# Nanobody design review: Staphylococcus epidermidis class A sortase

The target is class A sortase from Staphylococcus epidermidis.

Target sequence: MEQTYKNLNNGGLKFKPNSYVDNIKYLDSDKSKLDSNINYNFKSVKPINLLDIKDAKLDKRYVRGQIVIPSINLDLPILQGVSNNNLWFGASTMKSNQKLGEGNYALAGHTTDNSSLLFTPLHHIKYGDSIYLTDSVNIYIYKTDSIKIVSPNRGEVIRDDDNNKLLTLVTCSDVKGTNRLIIQAKFIKKEKLSQGNIGIFKL

Starting nanobody, numbered sequentially along the chain: QVQLVESGGGLVQSGDSLRLSCTASGRISRPLLRGWYRQAPGKRRELVADIFSTGITNYADSVKGRFTISRDNTKDTVYLQMNSLKPEDTAVYYCNAESLLFDLDYWGKGTQVTVSS

Backbone model:
Amino acid sequence: MEQTYKNLNNGGLKFKPNSYVDNIKYLDSDKSKLDSNINYNFKSVKPINLLDIKDAKLDKRYVRGQIVIPSINLDLPILQGVSNNNLWFGASTMKSNQKLGEGNYALAGHTTDNSSLLFTPLHHIKYGDSIYLTDSVNIYIYKTDSIKIVSPNRGEVIRDDDNNKLLTLVTCSDVKGTNRLIIQAKFIKKEKLSQGNIGIFKL
Amino acid sequence: QVQLVESGGGLVQSGDSLRLSCTASGRISRPLLRGWYRQAPGKRRELVADIFSTGITNYADSVKGRFTISRDNTKDTVYLQMNSLKPEDTAVYYCNAESLLFDLDYWGKGTQVTVSS
């Protein structure tokens, strides 16, 4: 039995076709338009609404990457666009034109009553903890620099900063959604993803 | 390297139950979709059930209400509880783990389930 894992030894990682080809189509469609209406007031970052979980389905066309924070055992897909469906499966991009390693890359995720699911582990992150992201081409490394609780109307936290390359992670401060836990991390470096550095994603 | 090992297949009578297990030999910590597929002789492999790391499940219409997929993340194991088995459930059952970002799919060798009338 041959696994697709052997193909990684021949000089590179391969995107799944849906996550690569279909992404171009959906960046020009409904998710881009929805994200482009965000006015950077934090109230425009929709609170996480509960869906009937039995109707939720993973739409792989929105998969853009993966985020790993080893210190808190966080390992999630990154999905394009904040929607109720996407938030049940991982971390969701909050702005339509954000790019890893540039500006302020912002992700939203659920806090739940299960300490190990979705963005719930962020409540235990510490200053200096490393955050690893990949778009399947590169690995991007950030270090946690700020941990704050803010009101839901502080949308400026996700604005791009021309002088800094930031990662911003947003979740509810509790399961009631009273305030927001905001983690900000500074960009450290970008490396091409390879067999030598893919281990953080435990492939 | 991740390897998947199925167990729990066998020969049973119509109306019986079986529980299949699938254990990953390496750590699978990325957000994987785990699933069970089956293939009867002369037919294409078809999805039976899958489960995401958050616990969200999906079932083929032909098994809804009779089969239950579950996972134990502490053992890297996925289970398929198969109740009210019918002769048409006879197939080789394969477990699967799929990477969401990379072109990496893992398949077990399969376990035979045979349901006699």
């Amino acid at each position: 039995m041959e696994q697709t894992y052997k193909n990684l030894n021949n000089g590179g990682l391969k995107f799944k076709p849906n996550s690569y080809v279909d992404n171009i189509k959906y960046l020009d469609s409904d998710k881009s338009k929805l994200d482009s209406n965000i006015n950077y007031n934090f109230k425009s970052v929709k609170p996480i609404n509960l869906l009937d979980i039995k109707d939720a389905k993973l739409d792989k066309r929105y998969v853009r990457g993966q985020i790993v924070i080893p210190s808190i055992n966080l390992d999630l897909p990154i999905l394009q666009g904040v929607s109720n469906n996407n938030l049940w499966f991982g971390a969701s991009t909050m702005k339509s034109n954000q790019k890893l390693g540039e500006g302020n890359y912002a992700l939203a995720g659920h806090t739940t009553d299960n300490s190990s699911l979705l963005f719930t582990p962020l409540h235990h992150i510490k200053y200096g903890d490393s955050i690893y992201l990949t778009d399947s081409v590169n690995i991007y490394i950030y270090k946690t620099d700020s941990i704050k609780i803010v009101s839901p109307n502080r949308g400026e936290v996700i604005r791009d900063d021309d002088n800094n390359k930031l990662l911003t992670l947003v979740t509810c401060s509790d399961v009631k959604g009273t305030n927001r836990l905001i983690i900000q991390a500074k960009f450290i470096k970008k490396e091409k993803l390879s067999q030598g550095n893919i281990g953080i994603f435990k492939l | 390297q991740v390897q998947l090992v199925e167990s729990g297949g066998g020969l049973v009578q119509s109306g019986d139950s079986l529980r299949l297990s699938c254990t990953a030999s390496g750590r699978i910590s990325r957000p994987l979709l785990r699933g069970w597929y089956r293939q009867a002789p002369g037919k294409r492999r078809e999805l039976v059930a899958d489960i995401f790391s958050t616990g969200i499940t999906n079932y083929a219409d032909s098994v809804k209400g009779r089969f239950t997929i579950s996972r134990d993340n502490t053992k890297d194991t996925v289970y398929l509880q198969m109740n009210s088995l019918k002769p048409e459930d006879t197939a080789v059952y394969y477990c699967n783990a799929e990477s969401l970002l990379f072109d990496l799919d893992y398949w077990g060798k399969g376990t035979q389930v045979t349901v006699s009338s």

All structures and binding outcomes here are predictions, with no affinity measurements behind them.

## Design 1: F102T

The CDR3 substitution F102T ranks far lower than the starting nanobody. Binder F102 rests against target S136, L193 and L203, whereas the threonine variant cannot be placed reliably. A small polar side chain is probably a poor partner for those leucines.

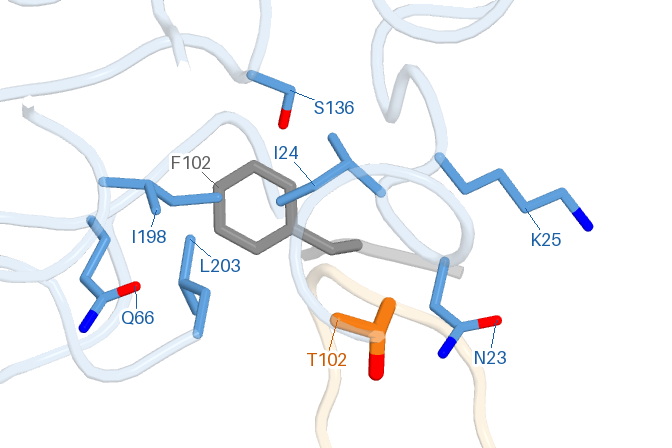
F102T, with the old side chain in gray, the new one in orange and target residues, including S136, I198 and L203, in blue. Each close-up shows one of several predicted models, with close polar atoms joined by dashes; the text goes by what most predictions agree on, which may be fewer bonds.

## Design 2: S29N, P31D, I56L, F102Y

Together, S29N, P31D, I56L and F102Y rank far lower than the start. Originally, binder S29 hydrogen-bonds to target D75, binder P31 meets target Q66, L76 and P77, and binder I56 and F102 cover largely hydrophobic patches. No dependable binding mode remains. An aspartate near target D75 could be repelled, but no single substitution can be blamed.

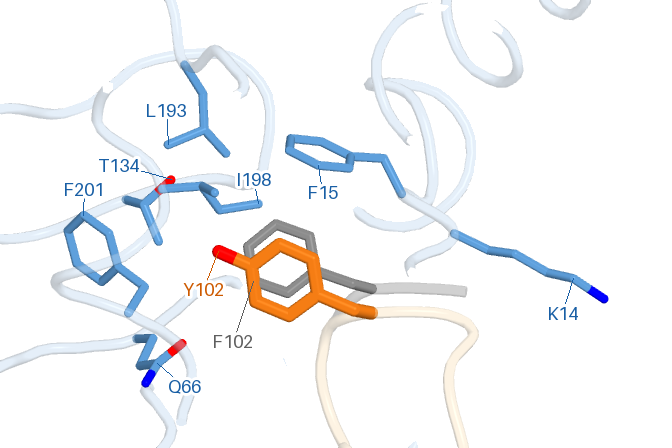
F102Y with target residues including F15, L193, I198 and F201.

## Design 3: I56V

I56V, in CDR2, ranks higher and becomes the best design so far. Valine touches the same target residues as isoleucine (I53, A56, W88 and F89), so this hydrophobic patch accepts the shorter branched side chain. Elsewhere, binder F52 loses target L58, and binder F102 loses target S136 and L203. The contacts do not explain the gain.

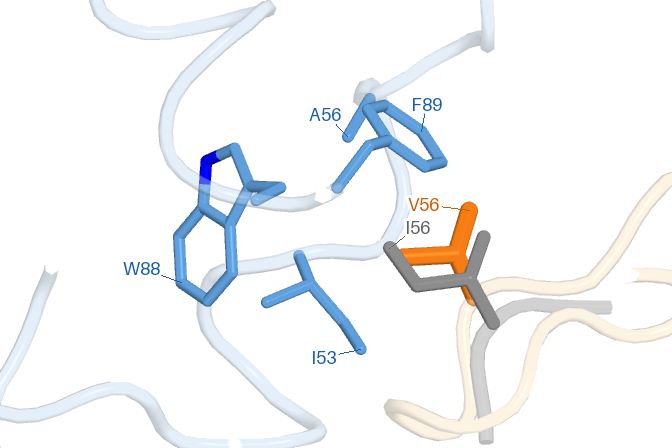
I56V beside target I53, A56, W88 and F89.

## Design 4: F52G

With F52G, the nanobody ranks far lower than design 3. The ring of binder F52, in CDR2, lies against target P77 and F89, and without it the complex has no trustworthy arrangement. Glycine removes that packing surface and makes the backbone more flexible, either of which could account for the drop.

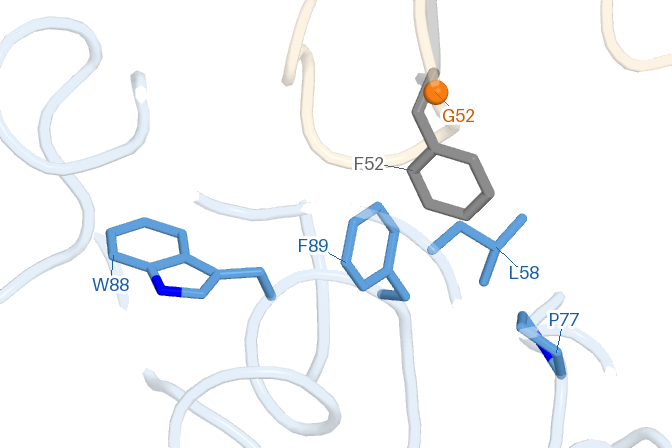
F52G laid onto the earlier design's pose, with target L58, P77, W88 and F89.

## Design 5: Y106M

Y106M, at the end of CDR3, ranks far lower than design 3. There, binder Y106 leans on target L203. Methionine only grazes target Q3, and the nanobody shifts. A flexible chain apparently cannot supply the support that the broad, rigid ring gives.

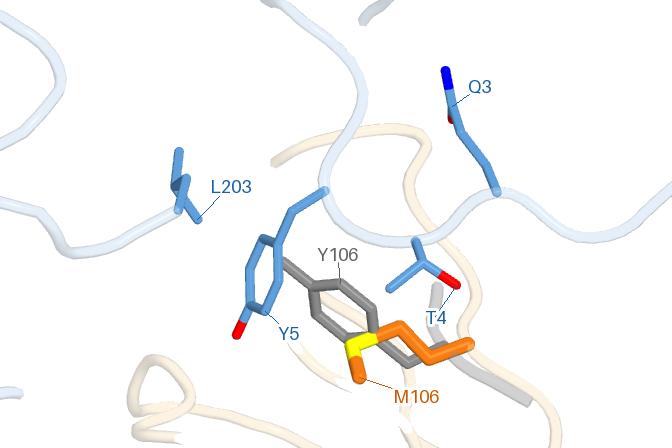
Y106M with target Q3, T4, Y5 and L203.

## Design 6: R30M, P31I, S99E, D103Y

The combination of R30M, P31I, S99E and D103Y ranks far lower than design 3. The nanobody docks differently, with its M30 against target T134, S136 and F201 and its I31 backbone hydrogen-bonded to target Q195. In CDR3, S99E loses a backbone hydrogen bond to target K16, while D103Y trades target K16 and P17 for K14. The new contacts seem not to compensate for leaving the earlier arrangement.

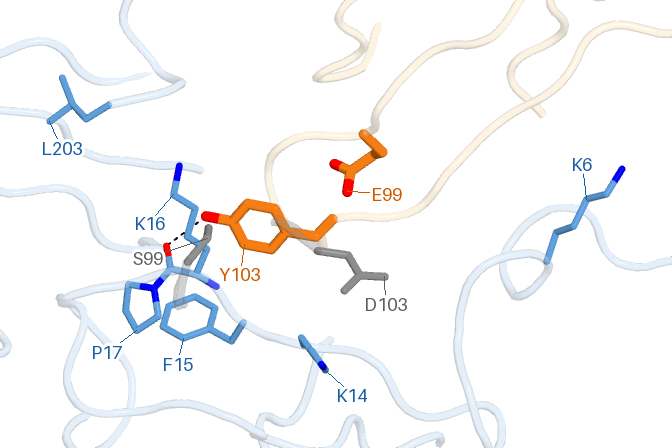
D103Y and S99E with target residues including K14, F15, K16 and P17.

## Design 7: P31S, L32F, F52Y

Adding P31S, L32F and F52Y to design 3 gives a design that ranks higher. Binder P31 has no persistent contact in design 3, while serine brushes target Q66, D75, L76 and P77. Binder F32 sits against target L203, which leucine hardly reaches. Binder Y52 keeps target F89 and exchanges P77 for L58.

The nanobody shifts, and its S29 gains hydrogen bonds to target Q66 and the K202 backbone. Binder F102 loses target I198, and binder R27 approaches the like charge of target K202. Closer CDR1 engagement may outweigh these costs, though the credit cannot be divided. The new best design so far carries all three substitutions plus I56V.

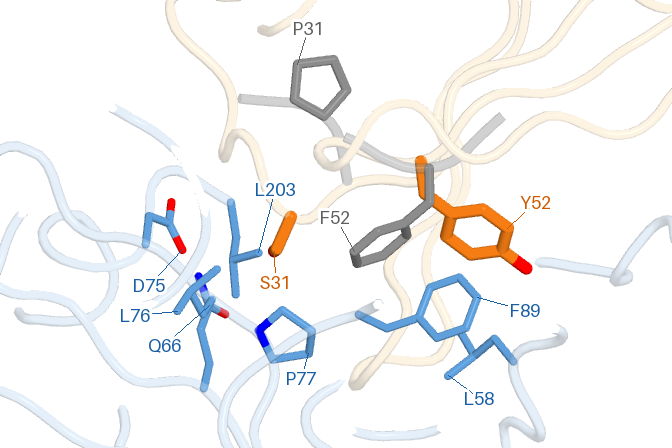
F52Y and P31S with target residues including L58, Q66, D75, P77 and F89.

## Design 8: T54L

T54L, in CDR2, ranks lower than design 7. Binder T54 hydrogen-bonds to the backbone of target W88 and contacts target F89 and L118. Leucine reaches target W88, L117 and L118 but has no hydroxyl for that bond. Nearby, binder Y52 leaves target L58 and bonds to the target F89 backbone. The added bulk, the lost polarity or both may be responsible.

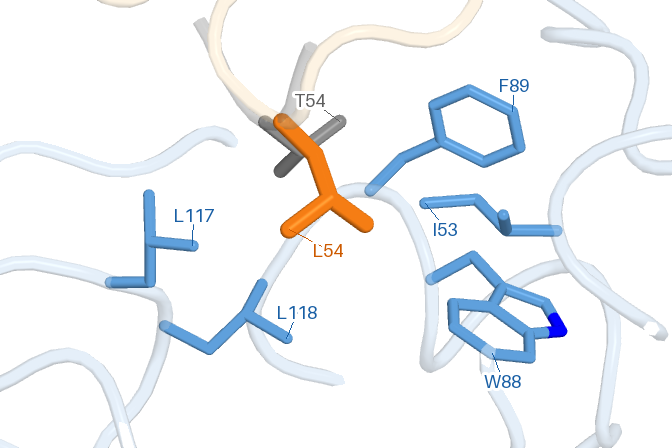
T54L with target I53, W88, F89, L117 and L118.

## Design 9: D105E

D105E ranks about level with design 7 and is not kept. Neither acid holds a lasting target contact from this CDR3 position, so lengthening the side chain while preserving its charge plausibly matters little.

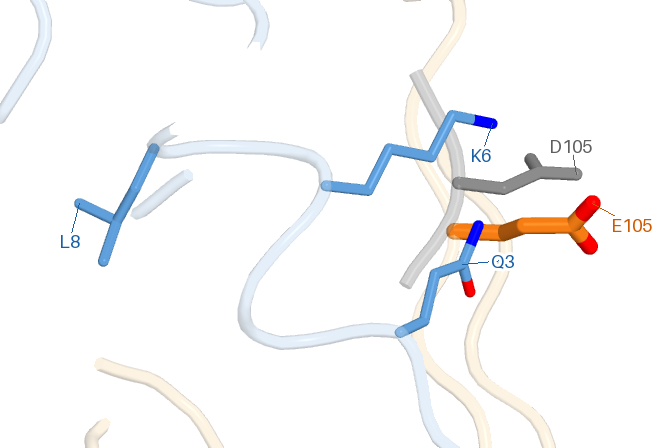
D105E with target Q3, K6 and L8.

## Design 10: F102V

F102V leaves the ranking essentially unchanged, and design 7 remains the best design so far. Binder F102 spans target F15, S136, L193 and L203, whereas valine settles against target L13. The ring is therefore dispensable here. The contrast with similarly sized threonine suggests that nonpolar character matters, although design 1 uses a different background.

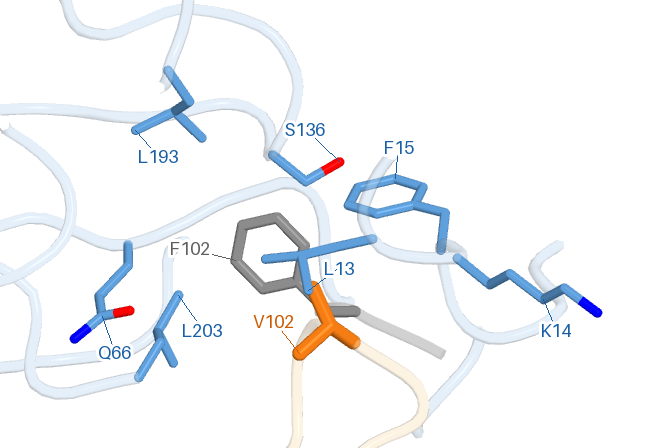
F102V with target residues including L13, F15, S136, L193 and L203.

## Design 11: R27D, R30H, L101Q, Y106I

R27D, R30H, L101Q and Y106I together rank far lower than design 7. No reliable placement emerges, despite the removal of a positive charge near target K202. In design 7, binder R30 hydrogen-bonds to target N73 and D75, binder L101 fits against target V63, G65 and S136, and binder Y106 skims target L203. A polar amide at 101 or the missing ring at 106 could contribute, but neither is isolated here.

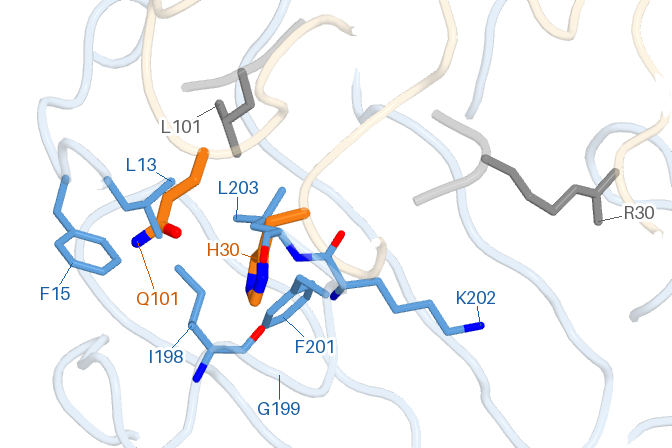
L101Q and R30H laid onto the earlier design's pose, with target residues including F15, F201, K202 and L203.

## Design 12: S31F, Y52A, L104F

The design with S31F, Y52A and L104F ranks far lower than design 7. Its position on the target is unresolved. Alanine removes the ring that covers target L58 and F89, echoing F52G. The phenylalanines might also crowd the interface, replacing a lightly engaged serine and a leucine that meets target L13 and L203.

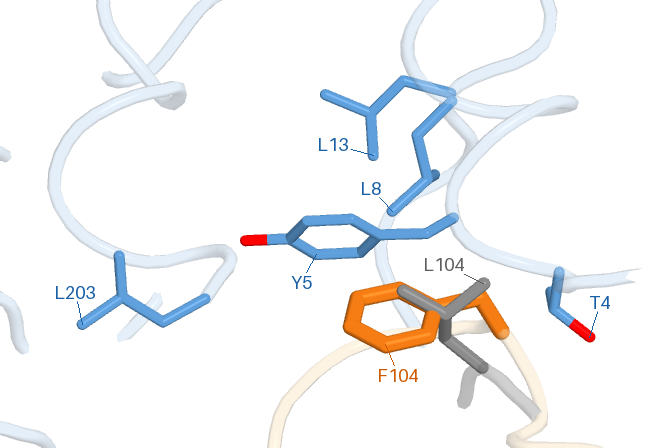
L104F with target T4, Y5, L8, L13 and L203.

## Design 13: F102Y, D103A, D105S

Changing CDR3 with F102Y, D103A and D105S ranks lower than design 7. Binder Y102 retains target F15, S136 and L203 but loses L193. D103A reduces packing with target K14 to glancing contact with K14 and K16, and binder S105 only skims target Q3, T4 and Y5. Binder L100 also loses target V63. Several small packing losses may be adding up.

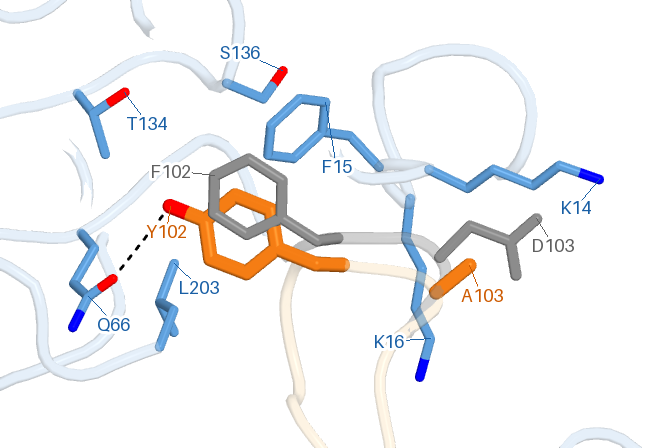
F102Y and D103A with target residues including K14, F15, K16, S136 and L203.

## Design 14: S53Y, E98Y, L101M, D105A

S53Y, E98Y, L101M and D105A rank about even with design 7 and are not carried forward. Binder Y53 gains target L76 and L117 and a hydrogen bond to the L118 backbone. Binder M101 spreads across target V63 through Q66, D135 and S136, while binder A105 grazes target N7.

However, E98Y replaces a salt bridge to target K60 with packing. As the nanobody shifts, its S29 loses the bond to target Q66 and its Y52 leaves target L58. Gains and losses appear to cancel.

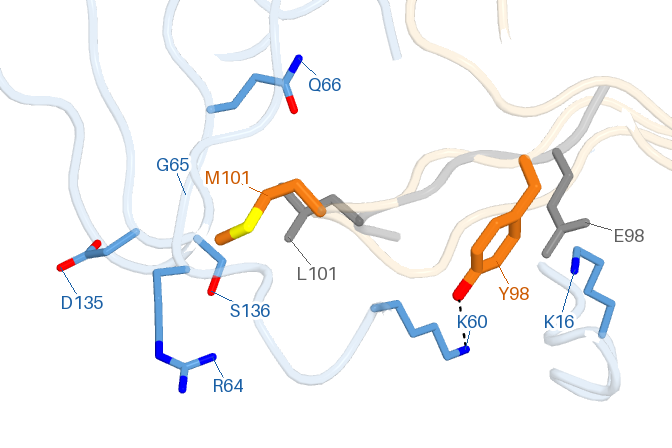
L101M and E98Y with target residues including K60, R64, G65, D135 and S136.

## Design 15: R30L, V56I, T57A, D105E

With R30L, V56I, T57A and D105E, the nanobody ranks higher than design 7 and becomes the best design so far. Binder L30 gives up arginine's bond to the target N73 backbone, but keeps its own backbone bond to target D75 and adds packing there. Restored binder I56 covers target I53, A56, W88 and F89, where valine in design 7 reaches only I53 and F89. Binder A57 and E105 lightly touch target D55 and T4, respectively.

Fuller packing may explain the gain, though no substitution can claim it alone. Binder T54 loses its bond to target W88, so that bond appears dispensable.

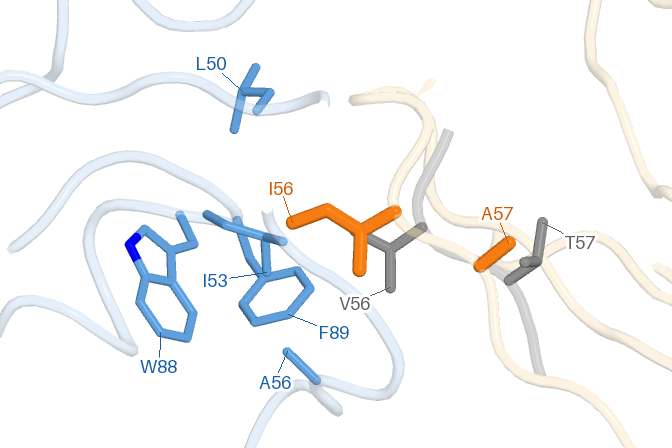
V56I and T57A with target L50, I53, A56, W88 and F89.

## Design 16: S31P, Y52F, I56G, L104V

S31P, Y52F, I56G and L104V rank far lower than design 15. Binder P31 sits more fully against target Q66, D75, L76 and P77, but binder G56 scarcely reaches target W88 and F89. Y52F removes a hydrogen bond to the target L58 backbone, and L104V trades target L203 for Y5. The nanobody shifts, losing CDR3 backbone bonds to target K14 and K16. Uncovering the hydrophobic patch is a plausible cause, though it is not tested alone.

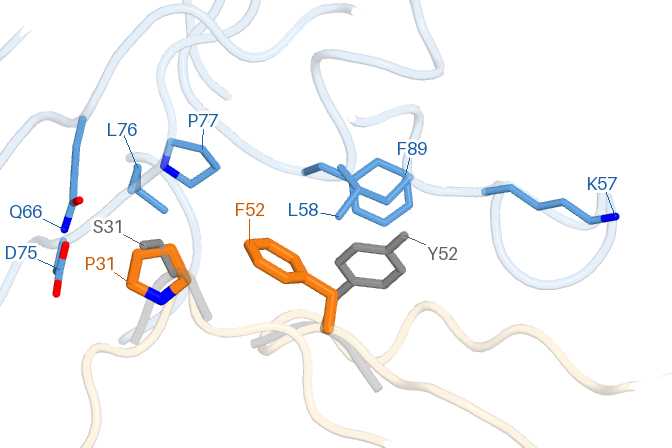
S31P and Y52F with target residues including L58, Q66, D75, P77 and F89.

## The best design and what the predictions favor

Design 15 is the best overall, ranking far higher than the start with a confidently predicted interface. It carries R30L, P31S, L32F, F52Y, T57A and D105E, with position 56 back at isoleucine.

Final sequence: QVQLVESGGGLVQSGDSLRLSCTASGRISLSFLRGWYRQAPGKRRELVADIYSTGIANYADSVKGRFTISRDNTKDTVYLQMNSLKPEDTAVYYCNAESLLFDLEYWGKGTQVTVSS

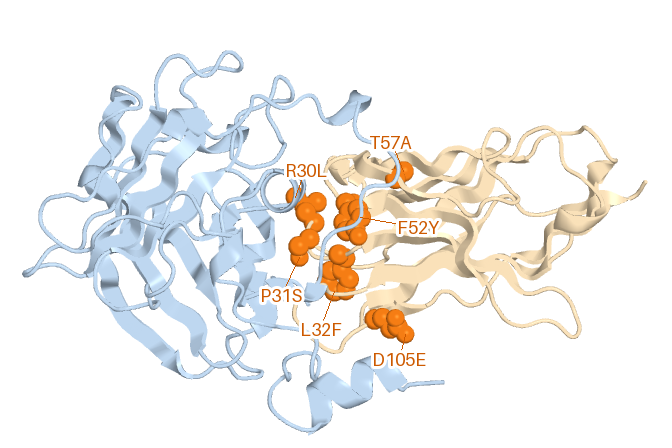
The whole final complex, with the target in pale blue, the binder in pale orange and side chains that differ from the start as orange spheres.

In CDR2, the predictions favor an aromatic residue at binder position 52 against target L58 and F89, with tyrosine offering an added hydrogen bond. Binder position 56 suits isoleucine or valine, depending on the background, for the patch around target I53, W88 and F89. Threonine is preferred to leucine at binder position 54.

In CDR1, the favored arrangement has binder S29 hydrogen-bonding to target Q66, D75 and K202, binder L30 against target D75, and binder F32 against target L203. Support for these residues comes only from combined substitutions.

In CDR3, the best model places nonpolar binder residues 100, 101, 102 and 104 on a surface that includes target L13, F15, V63, P77 and L203, with binder Y106 against target T4 and Y5. Binder E98 pairs with target K16 and K60, and the backbone of binder S99 and D103 bonds to target K16 and K14. Valine is tolerated at binder position 102, as is either acid at 105.

The predictions argue against stripping the ring from binder position 52 or 106 and against threonine at 102. Less directly, they disfavor glycine at 56 and changes that pull the CDR3 backbone away from target K14 and K16.